Tuning a helical minibinder against a STAS/SEC14 domain protein

The target was a STAS/SEC14 domain-containing protein from Flavobacteriales, modelled with this sequence: MPKSETSILKISKHQETTDLGLLYFFDNYVIAEFNEGVKVNFISFEPCHRLIKKAFGEQDFGFISNRVNSYSIDITEAYLFNKAFPNAKTYATVTYNLSSKKVTEIENHFFKFNKQDFNSLAEAITWVRQTLEK

The starting design was a 70-residue minibinder: MKRLYRELREALRRYLRREAGTEEAARTGEQYADDLYEIYKQYRNDPKAQKAIENTARSLLRFARQKLAQ

Structure prediction before any mutation:
């Protein structure tokens, strides 16, 4: 991730630490930076689910996966994540290397989210904010 | 990872062929497995990245096999 973009995370309303990694909360979107090598499944995501529900309630929000680290998502549980967040209007991914980019492209075929992929955190934030204003 | 790759390639080929009904979809499935194995090999000096790629492949294999069994 470009060093100029790390300041974006410092201006979040608040930050939460979970076993999966860090969540950076803004008015109507959240940026997730998960730790190297974690496995994201419905059970491991539960603390994140609680924190996101607490922050946004029933308000429409955007989720940004800032993939600065290599980790995996259990594809067999993808549909459970959609049920958990009916008010997640956008899902953005930001990747910084070929490995993460290829994994994300494959995931997009198997996850039927309203998703868009980016190479820049700033671009992802712009898209999420614009989509939420519609 | 070589054995996992071979099994994933076959499972994704069969699954996507069934879903779309085309040989093009079958080749797409094979290409996904090929891409994961190629990236796995490129990251041989990064064991944590390799593990994440392997976990993704295992998750995909489980998904494809579950669907094919339905």
């Amino acid at each position: 991730m470009p060093k100029s973009e790390t300041s974006i995370l410092k201006i979040s309303k608040h930050q939460e630490t979970t076993d999966l990694g860090l969540l950076y909360f803004f008015d109507n979107y959240v940026i997730a930076e998960f730790n190297e090598g974690v496995k994201v499944n419905f059970i491991s995501f539960e603390p994140c689910h609680r924190l996101i529900k607490k922050a946004f309630g029933e308000q429409d929000f955007g989720f940004i996966s800032n993939r600065v680290n290599s980790y995996s998502i259990d594809i067999t549980e993808a549909y459970l994540f959609n049920k958990a967040f009916p008010n997640a209007k956008t899902y953005a991914t930001v990747t910084y290397n070929l490995s993460s980019k290829k994994v994300t492209e494959i995931e997009n075929h198997f996850f039927k989210f309203n998703k868009q992929d980016f190479n820049s955190l700033a671009e992802a934030i712009t898209w999420v904010r614009q989509t939420l204003e519609k | 990872m070589k054995r996992l790759y071979r099994e994933l390639r076959e499972a994704l080929r069969r699954y996507l062929r069934r879903e779309a009904g085309t040989e093009e979809a079958a080749r797409t499935g094979e290409q996904y497995a090929d891409d994961l194995y190629e990236i796995y090999k490129q990251y041989r000096n990064d064991p944590k990245a390799q593990k994440a790629i392997e976990n993704t492949a295992r998750s995909l294999l489980r998904f494809a096999r579950q669907k094919l069994a339905q």

The site combined a target helix, carrying S99, K102, I106, H109 and F110, with target loops around E36–K39 and S70–T76. Target I75, I106 and F110 offered a hydrophobic patch among polar and charged neighbours, and the binder met the site mainly with helices 2 and 3.

All structures and binding effects here were predicted, not measured, and may be mistaken. Each step was compared with the working design, the best so far. Residues belong to the binder unless marked as the target's.

1. L36→Y enlarged a helix 2 residue resting on target I106, and Q42→N shortened one that grazed target L98. The pair was predicted to be severely damaging and was dropped. No reliable binding pose emerged, possibly because tyrosine fitted poorly in leucine's space.

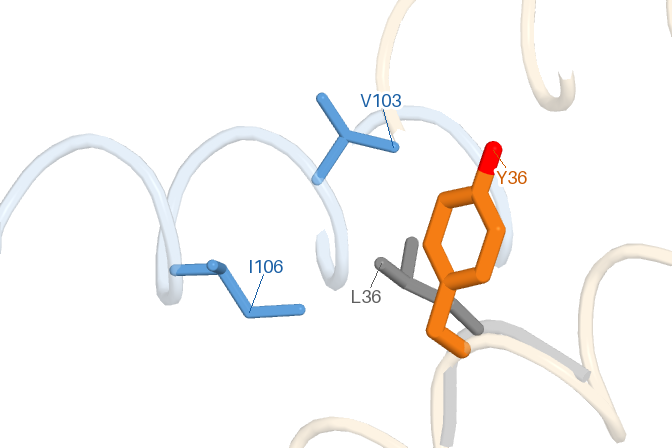
L36→Y is overlaid on the earlier pose near target V103 and I106, with the old side chain gray, the new one orange and target residues blue. Each close-up shows one of several predicted models, with close polar atoms joined by dashes; a bond that most other predictions lack is treated as absent in the text.

2. L36→M changed the same contact with target I106, while I53→V trimmed a helix 3 residue that brushed target S99. The variant ranked far lower. It could not be placed with confidence, suggesting that side-chain shape mattered at one or both positions, since both remained hydrophobic.

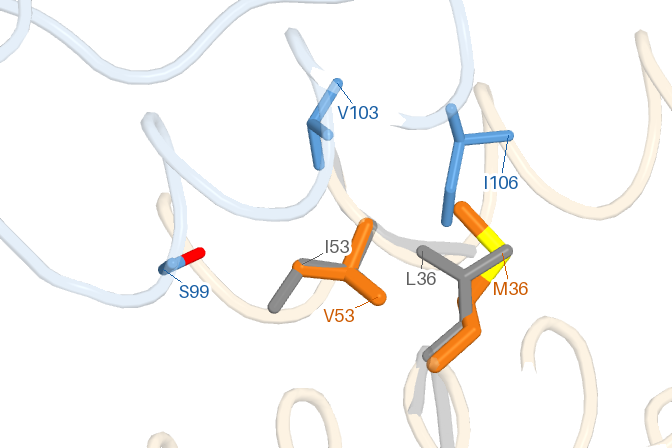
L36→M and I53→V are overlaid on the earlier pose beside target S99, V103 and I106.

3. D46→K reversed a loop charge near target E36, and S59→L replaced a helix 3 serine hydrogen-bonded to target D74 and the backbone of target I75. This design came out far behind in the prediction. Its pose was uncertain, but losing the serine hydroxyl plausibly outweighed any relief of charge repulsion.

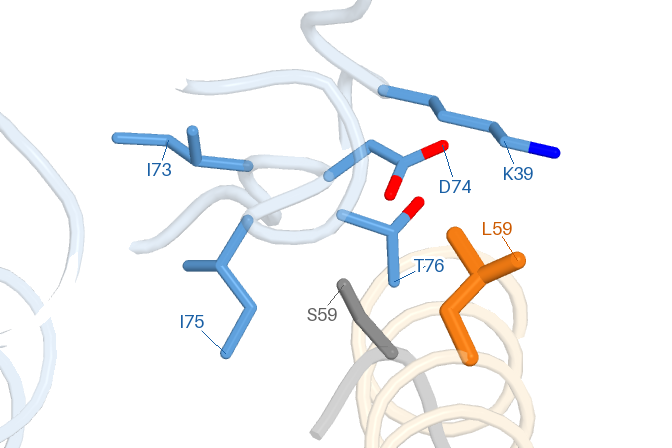
S59→L is shown with target K39, I73, D74, I75 and T76.

4. L12→F altered a helix 1 residue with no steady target contact, and L36→E put an acid at the contact with target I106. The result ranked far lower. No convincing complex formed, and a charge against isoleucine was a likely liability. Aromatic, flexible and acidic replacements for L36 had all fared badly, though always with a second edit.

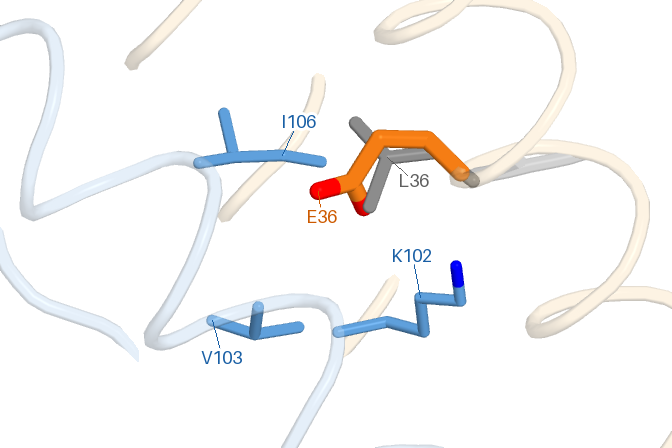
L36→E is overlaid on the earlier pose near target K102, V103 and I106.

5. On helix 2, D35→N neutralized the salt-bridge partner of target K102, and Q42→L made the residue skimming target L98 hydrophobic. Together they were predicted to be very damaging, leaving the starting design in place. Without a dependable pose, the cause could only be guessed: loss of the charge pair, of polarity at position 42, or both.

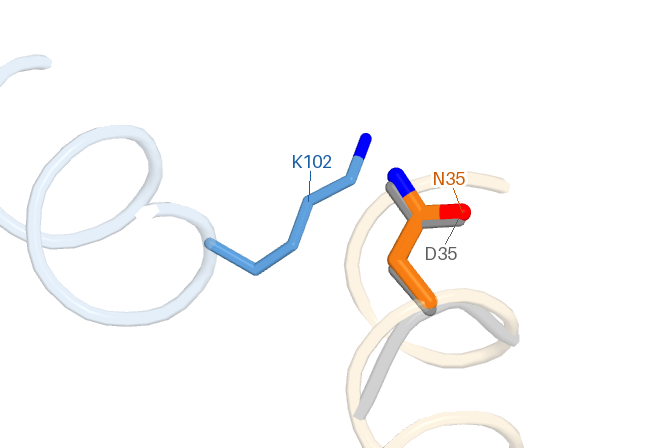
D35→N is overlaid on the earlier pose beside target K102.

6. Q42→E and N55→D turned two amides into acids. Q42 had lightly touched target L98, and N55, on helix 3, target K39 and S72. The pair came out far ahead in the prediction and entered the working design. E42 hydrogen-bonded to target S99, and D55 lay against target K39, whose positive charge probably suited it. K51 gained a hydrogen bond to the backbone of target G37, while D35 lost its salt bridge.

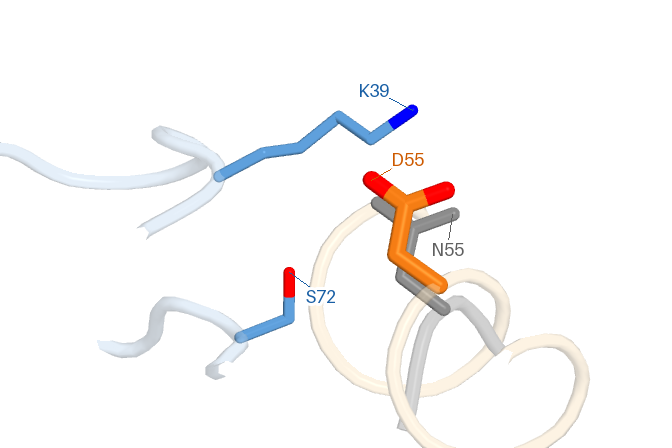
N55→D is shown with target K39 and S72.

7. D35→Q changed a residue now only grazing target K102, and K48→E reversed a helix 3 charge lying against target E36. The variant ranked far lower. Q35 now brushed target D74, I75 and T76, E48 had no steady partner, and I39 left target K102. The binder appeared to have shifted, perhaps through repulsion between E48 and target E36.

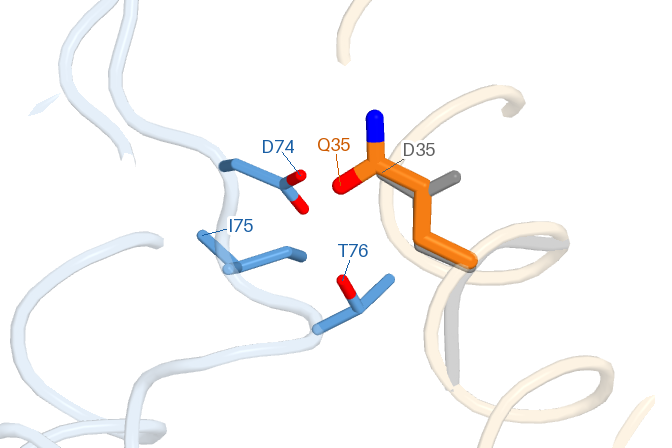
D35→Q is shown near target D74, I75 and T76, with the old binder overlaid on the new pose.

8. Y32→W enlarged a helix 2 ring that covered target I106, H109 and F110 and hydrogen-bonded to the histidine. R62→E replaced the helix 3 salt-bridge partner of target D74. The edits were predicted to be advantageous and were kept. W32 covered the same residues without the hydrogen bond, its broader ring perhaps compensating, and E62 met target T76. D35 regained its salt bridge, although Y15 and L16 lost their packing against target F110 and H109, respectively.

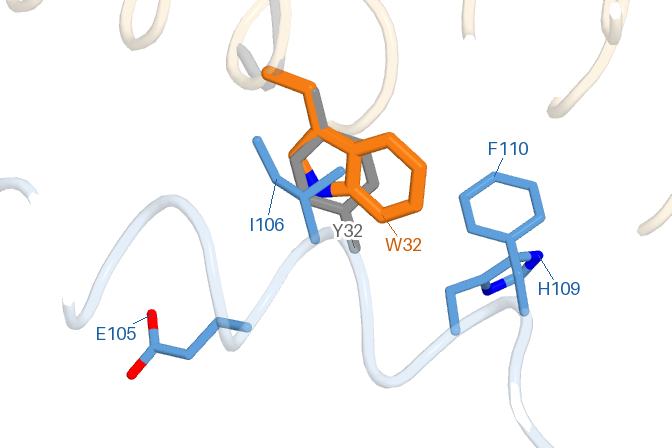
Y32→W is shown with target E105, I106, H109 and F110.

9. Y43→Q removed a helix 2 ring in faint contact with target S70, N97, S99 and S100, and D46→N neutralized the acid near target E36. The pair was predicted to be tolerated, ranking about level, and was not adopted. N46 hydrogen-bonded to target E36, while Q43 made no steady contact, so a gain and a loss may have cancelled.

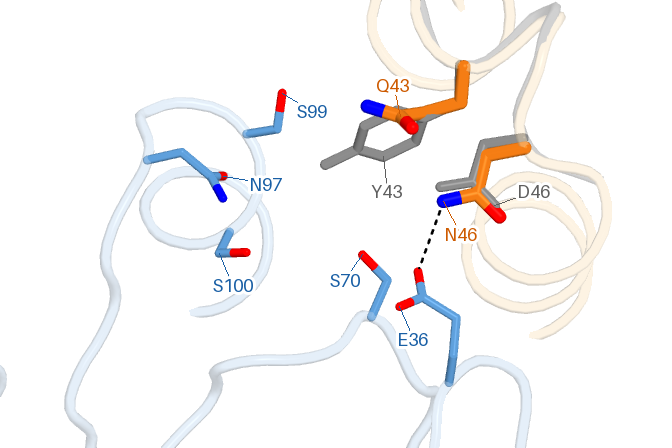
D46→N and Y43→Q are shown with target E36, S70, N97, S99 and S100.

10. D46→N, beside target E36, was next paired with R18→E, at a helix 1 position without steady target contact. This combination ranked higher and became the working design. N46 only brushed target E36 but presumably eased repulsion. E18 stayed out of contact, yet L16 returned to target H109 and E19 hydrogen-bonded to that histidine, suggesting an indirect effect on helix 1.

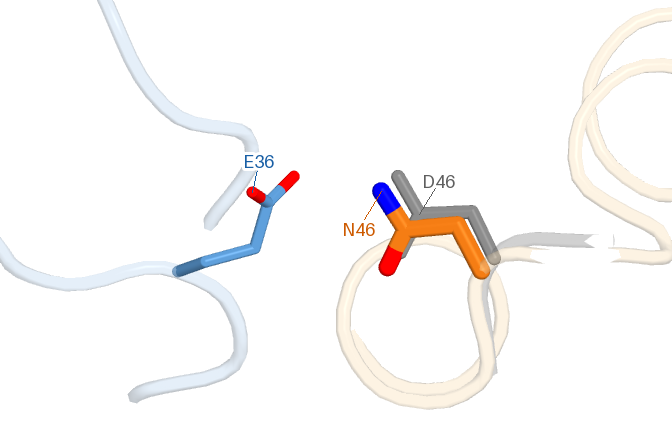
D46→N is shown beside target E36.

11. S59→A removed the hydroxyl from a residue nestled against target D74 and I75, and E62→N shortened the one touching target T76. The design came out behind in the prediction. A59 still met target D74 but lost the packing and backbone hydrogen bond with target I75, and N62 had no steady contact. As in step 3, the hydroxyl seemed valuable, though it was not tested alone.

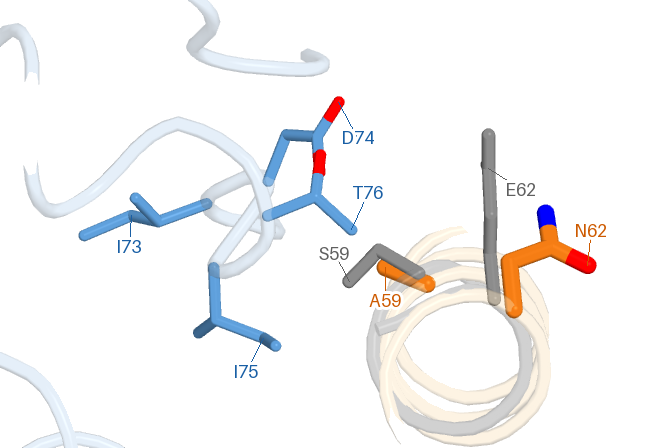
S59→A and E62→N are shown with target I73, D74, I75 and T76.

12. W32→Y restored the smaller ring over target I106, H109 and F110, and Y43→N replaced the tyrosine skimming target S99 and its surroundings. The variant ranked lower. Y32 recovered its hydrogen bond and Y15 its contact with target F110, but N43 had no steady partner and D35 lost target K102. This fitted a preference for tryptophan, although losing Y43 may also have counted.

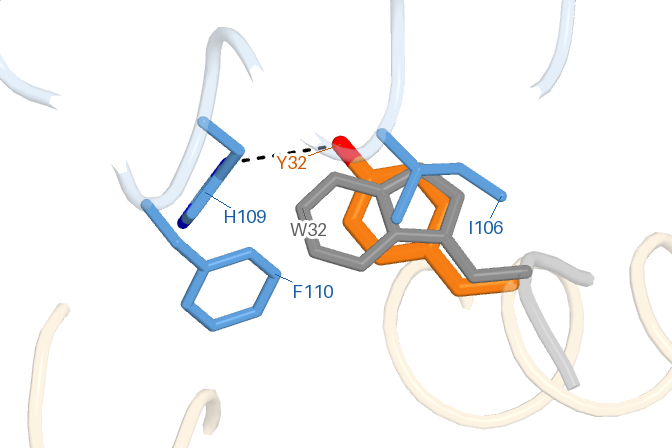
W32→Y is shown with target I106, H109 and F110.

13. On helix 3, K51→A removed the side chain bonded to the backbone of target G37, and L60→Y enlarged one seated on target I75, I106 and F110. The edits were predicted to be damaging. Y60 kept those neighbours, but A51 lost contact, as did L16 with target H109 and D35 with target K102. These losses apparently outweighed a new hydrogen bond from N46 to target E36 and a salt bridge from D55 to target K39.

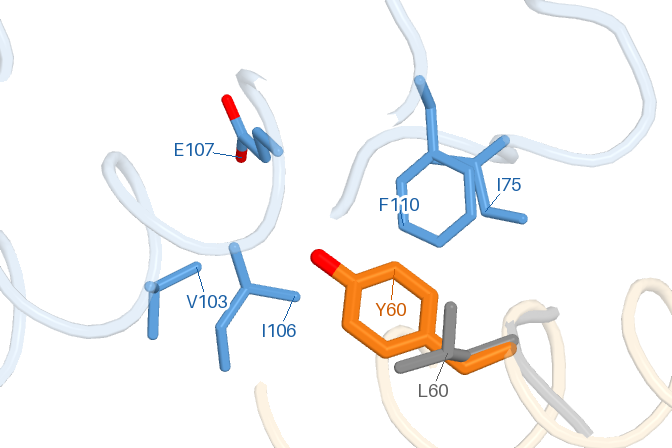
L60→Y is shown with target I75, V103, I106, E107 and F110.

14. D35→W replaced the salt-bridge partner of target K102, and T56→Y enlarged a helix 3 residue just touching target Y71 and S72. The result fell far behind in the prediction. No trustworthy pose remained; the large rings may have crowded the interface, and the charge pair was no longer possible.

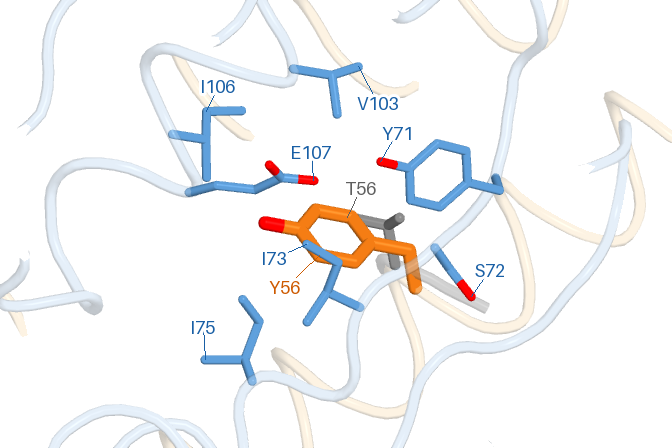
T56→Y is overlaid on the earlier pose among target residues including Y71, S72, I75 and V103.

15. E42→Q and E62→R restored the original residues at positions contacting target S99 and T76, respectively. The ranking was essentially unchanged, and the working design kept both glutamates. Q42 preserved the hydrogen bond, while R62 touched target T76 and formed a salt bridge with target D74. This hinted, without proof, that D55 and W32 had mattered more in steps 6 and 8.

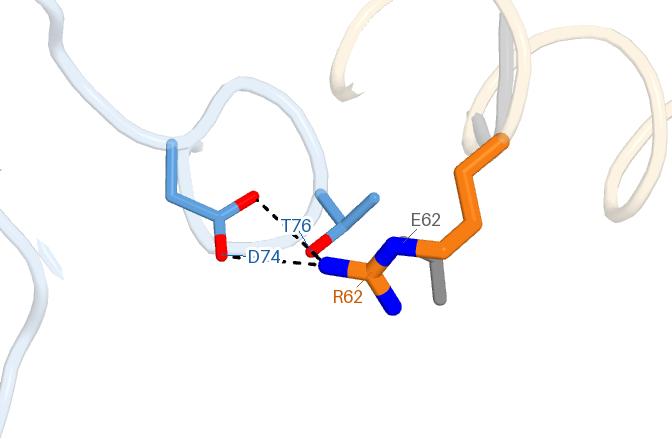
E62→R is shown with target D74 and T76.

16. Y15→W enlarged a helix 1 ring grazing target F110, and A52→E replaced a small helix 3 residue tucked against target S70 and Y71. The variant ranked far lower and was discarded. W15 packed against target F110, and E52 reached target S70 and V103 and hydrogen-bonded to target S100. I39, Y43 and T56 also gained contacts, but L16 and E19 lost target H109, and E42 lost its bond to target S99. Fitting a long acid into alanine's space probably cost more than the new contacts returned.

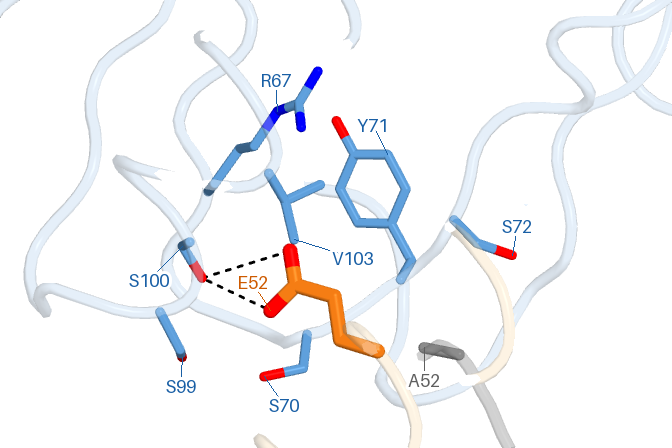
A52→E is shown among target residues including S70, Y71, S100 and V103.

The best design came from step 10 and ranked far higher than the start, with a confidently predicted interface. It carried R18→E, Y32→W, Q42→E, D46→N, N55→D and R62→E: MKRLYRELREALRRYLREEAGTEEAARTGEQWADDLYEIYKEYRNNPKAQKAIEDTARSLLEFARQKLAQ

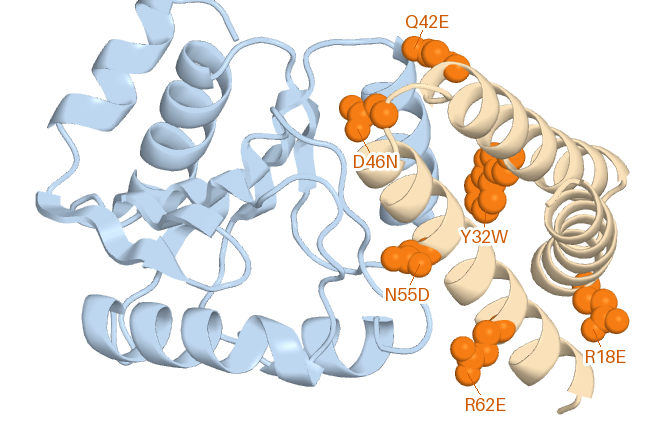
The final complex is shown with the target pale blue, the binder pale orange and the side chains that differ from the start as orange spheres.

The predictions favored a hydrophobic centre of W32, L36, L60 and F63 over target I75, I106 and F110, with L16 and E19 at target H109. Against the target loops they favored small residues, A52 and the backbone-bonding S59. Around the edge, the preferred designs placed acids D35 and D55 near target K102 and K39, K48 and neutral N46 near target E36, and K51 by target G37. Glutamate or glutamine at position 42 could bond to target S99, and position 62 appeared to accept either charge. Because edits came in pairs, the cautions remained inferences: avoid replacing L36 or S59, removing the acid at 35, adding bulk at 52, 56 or 60, or putting an acid at 48.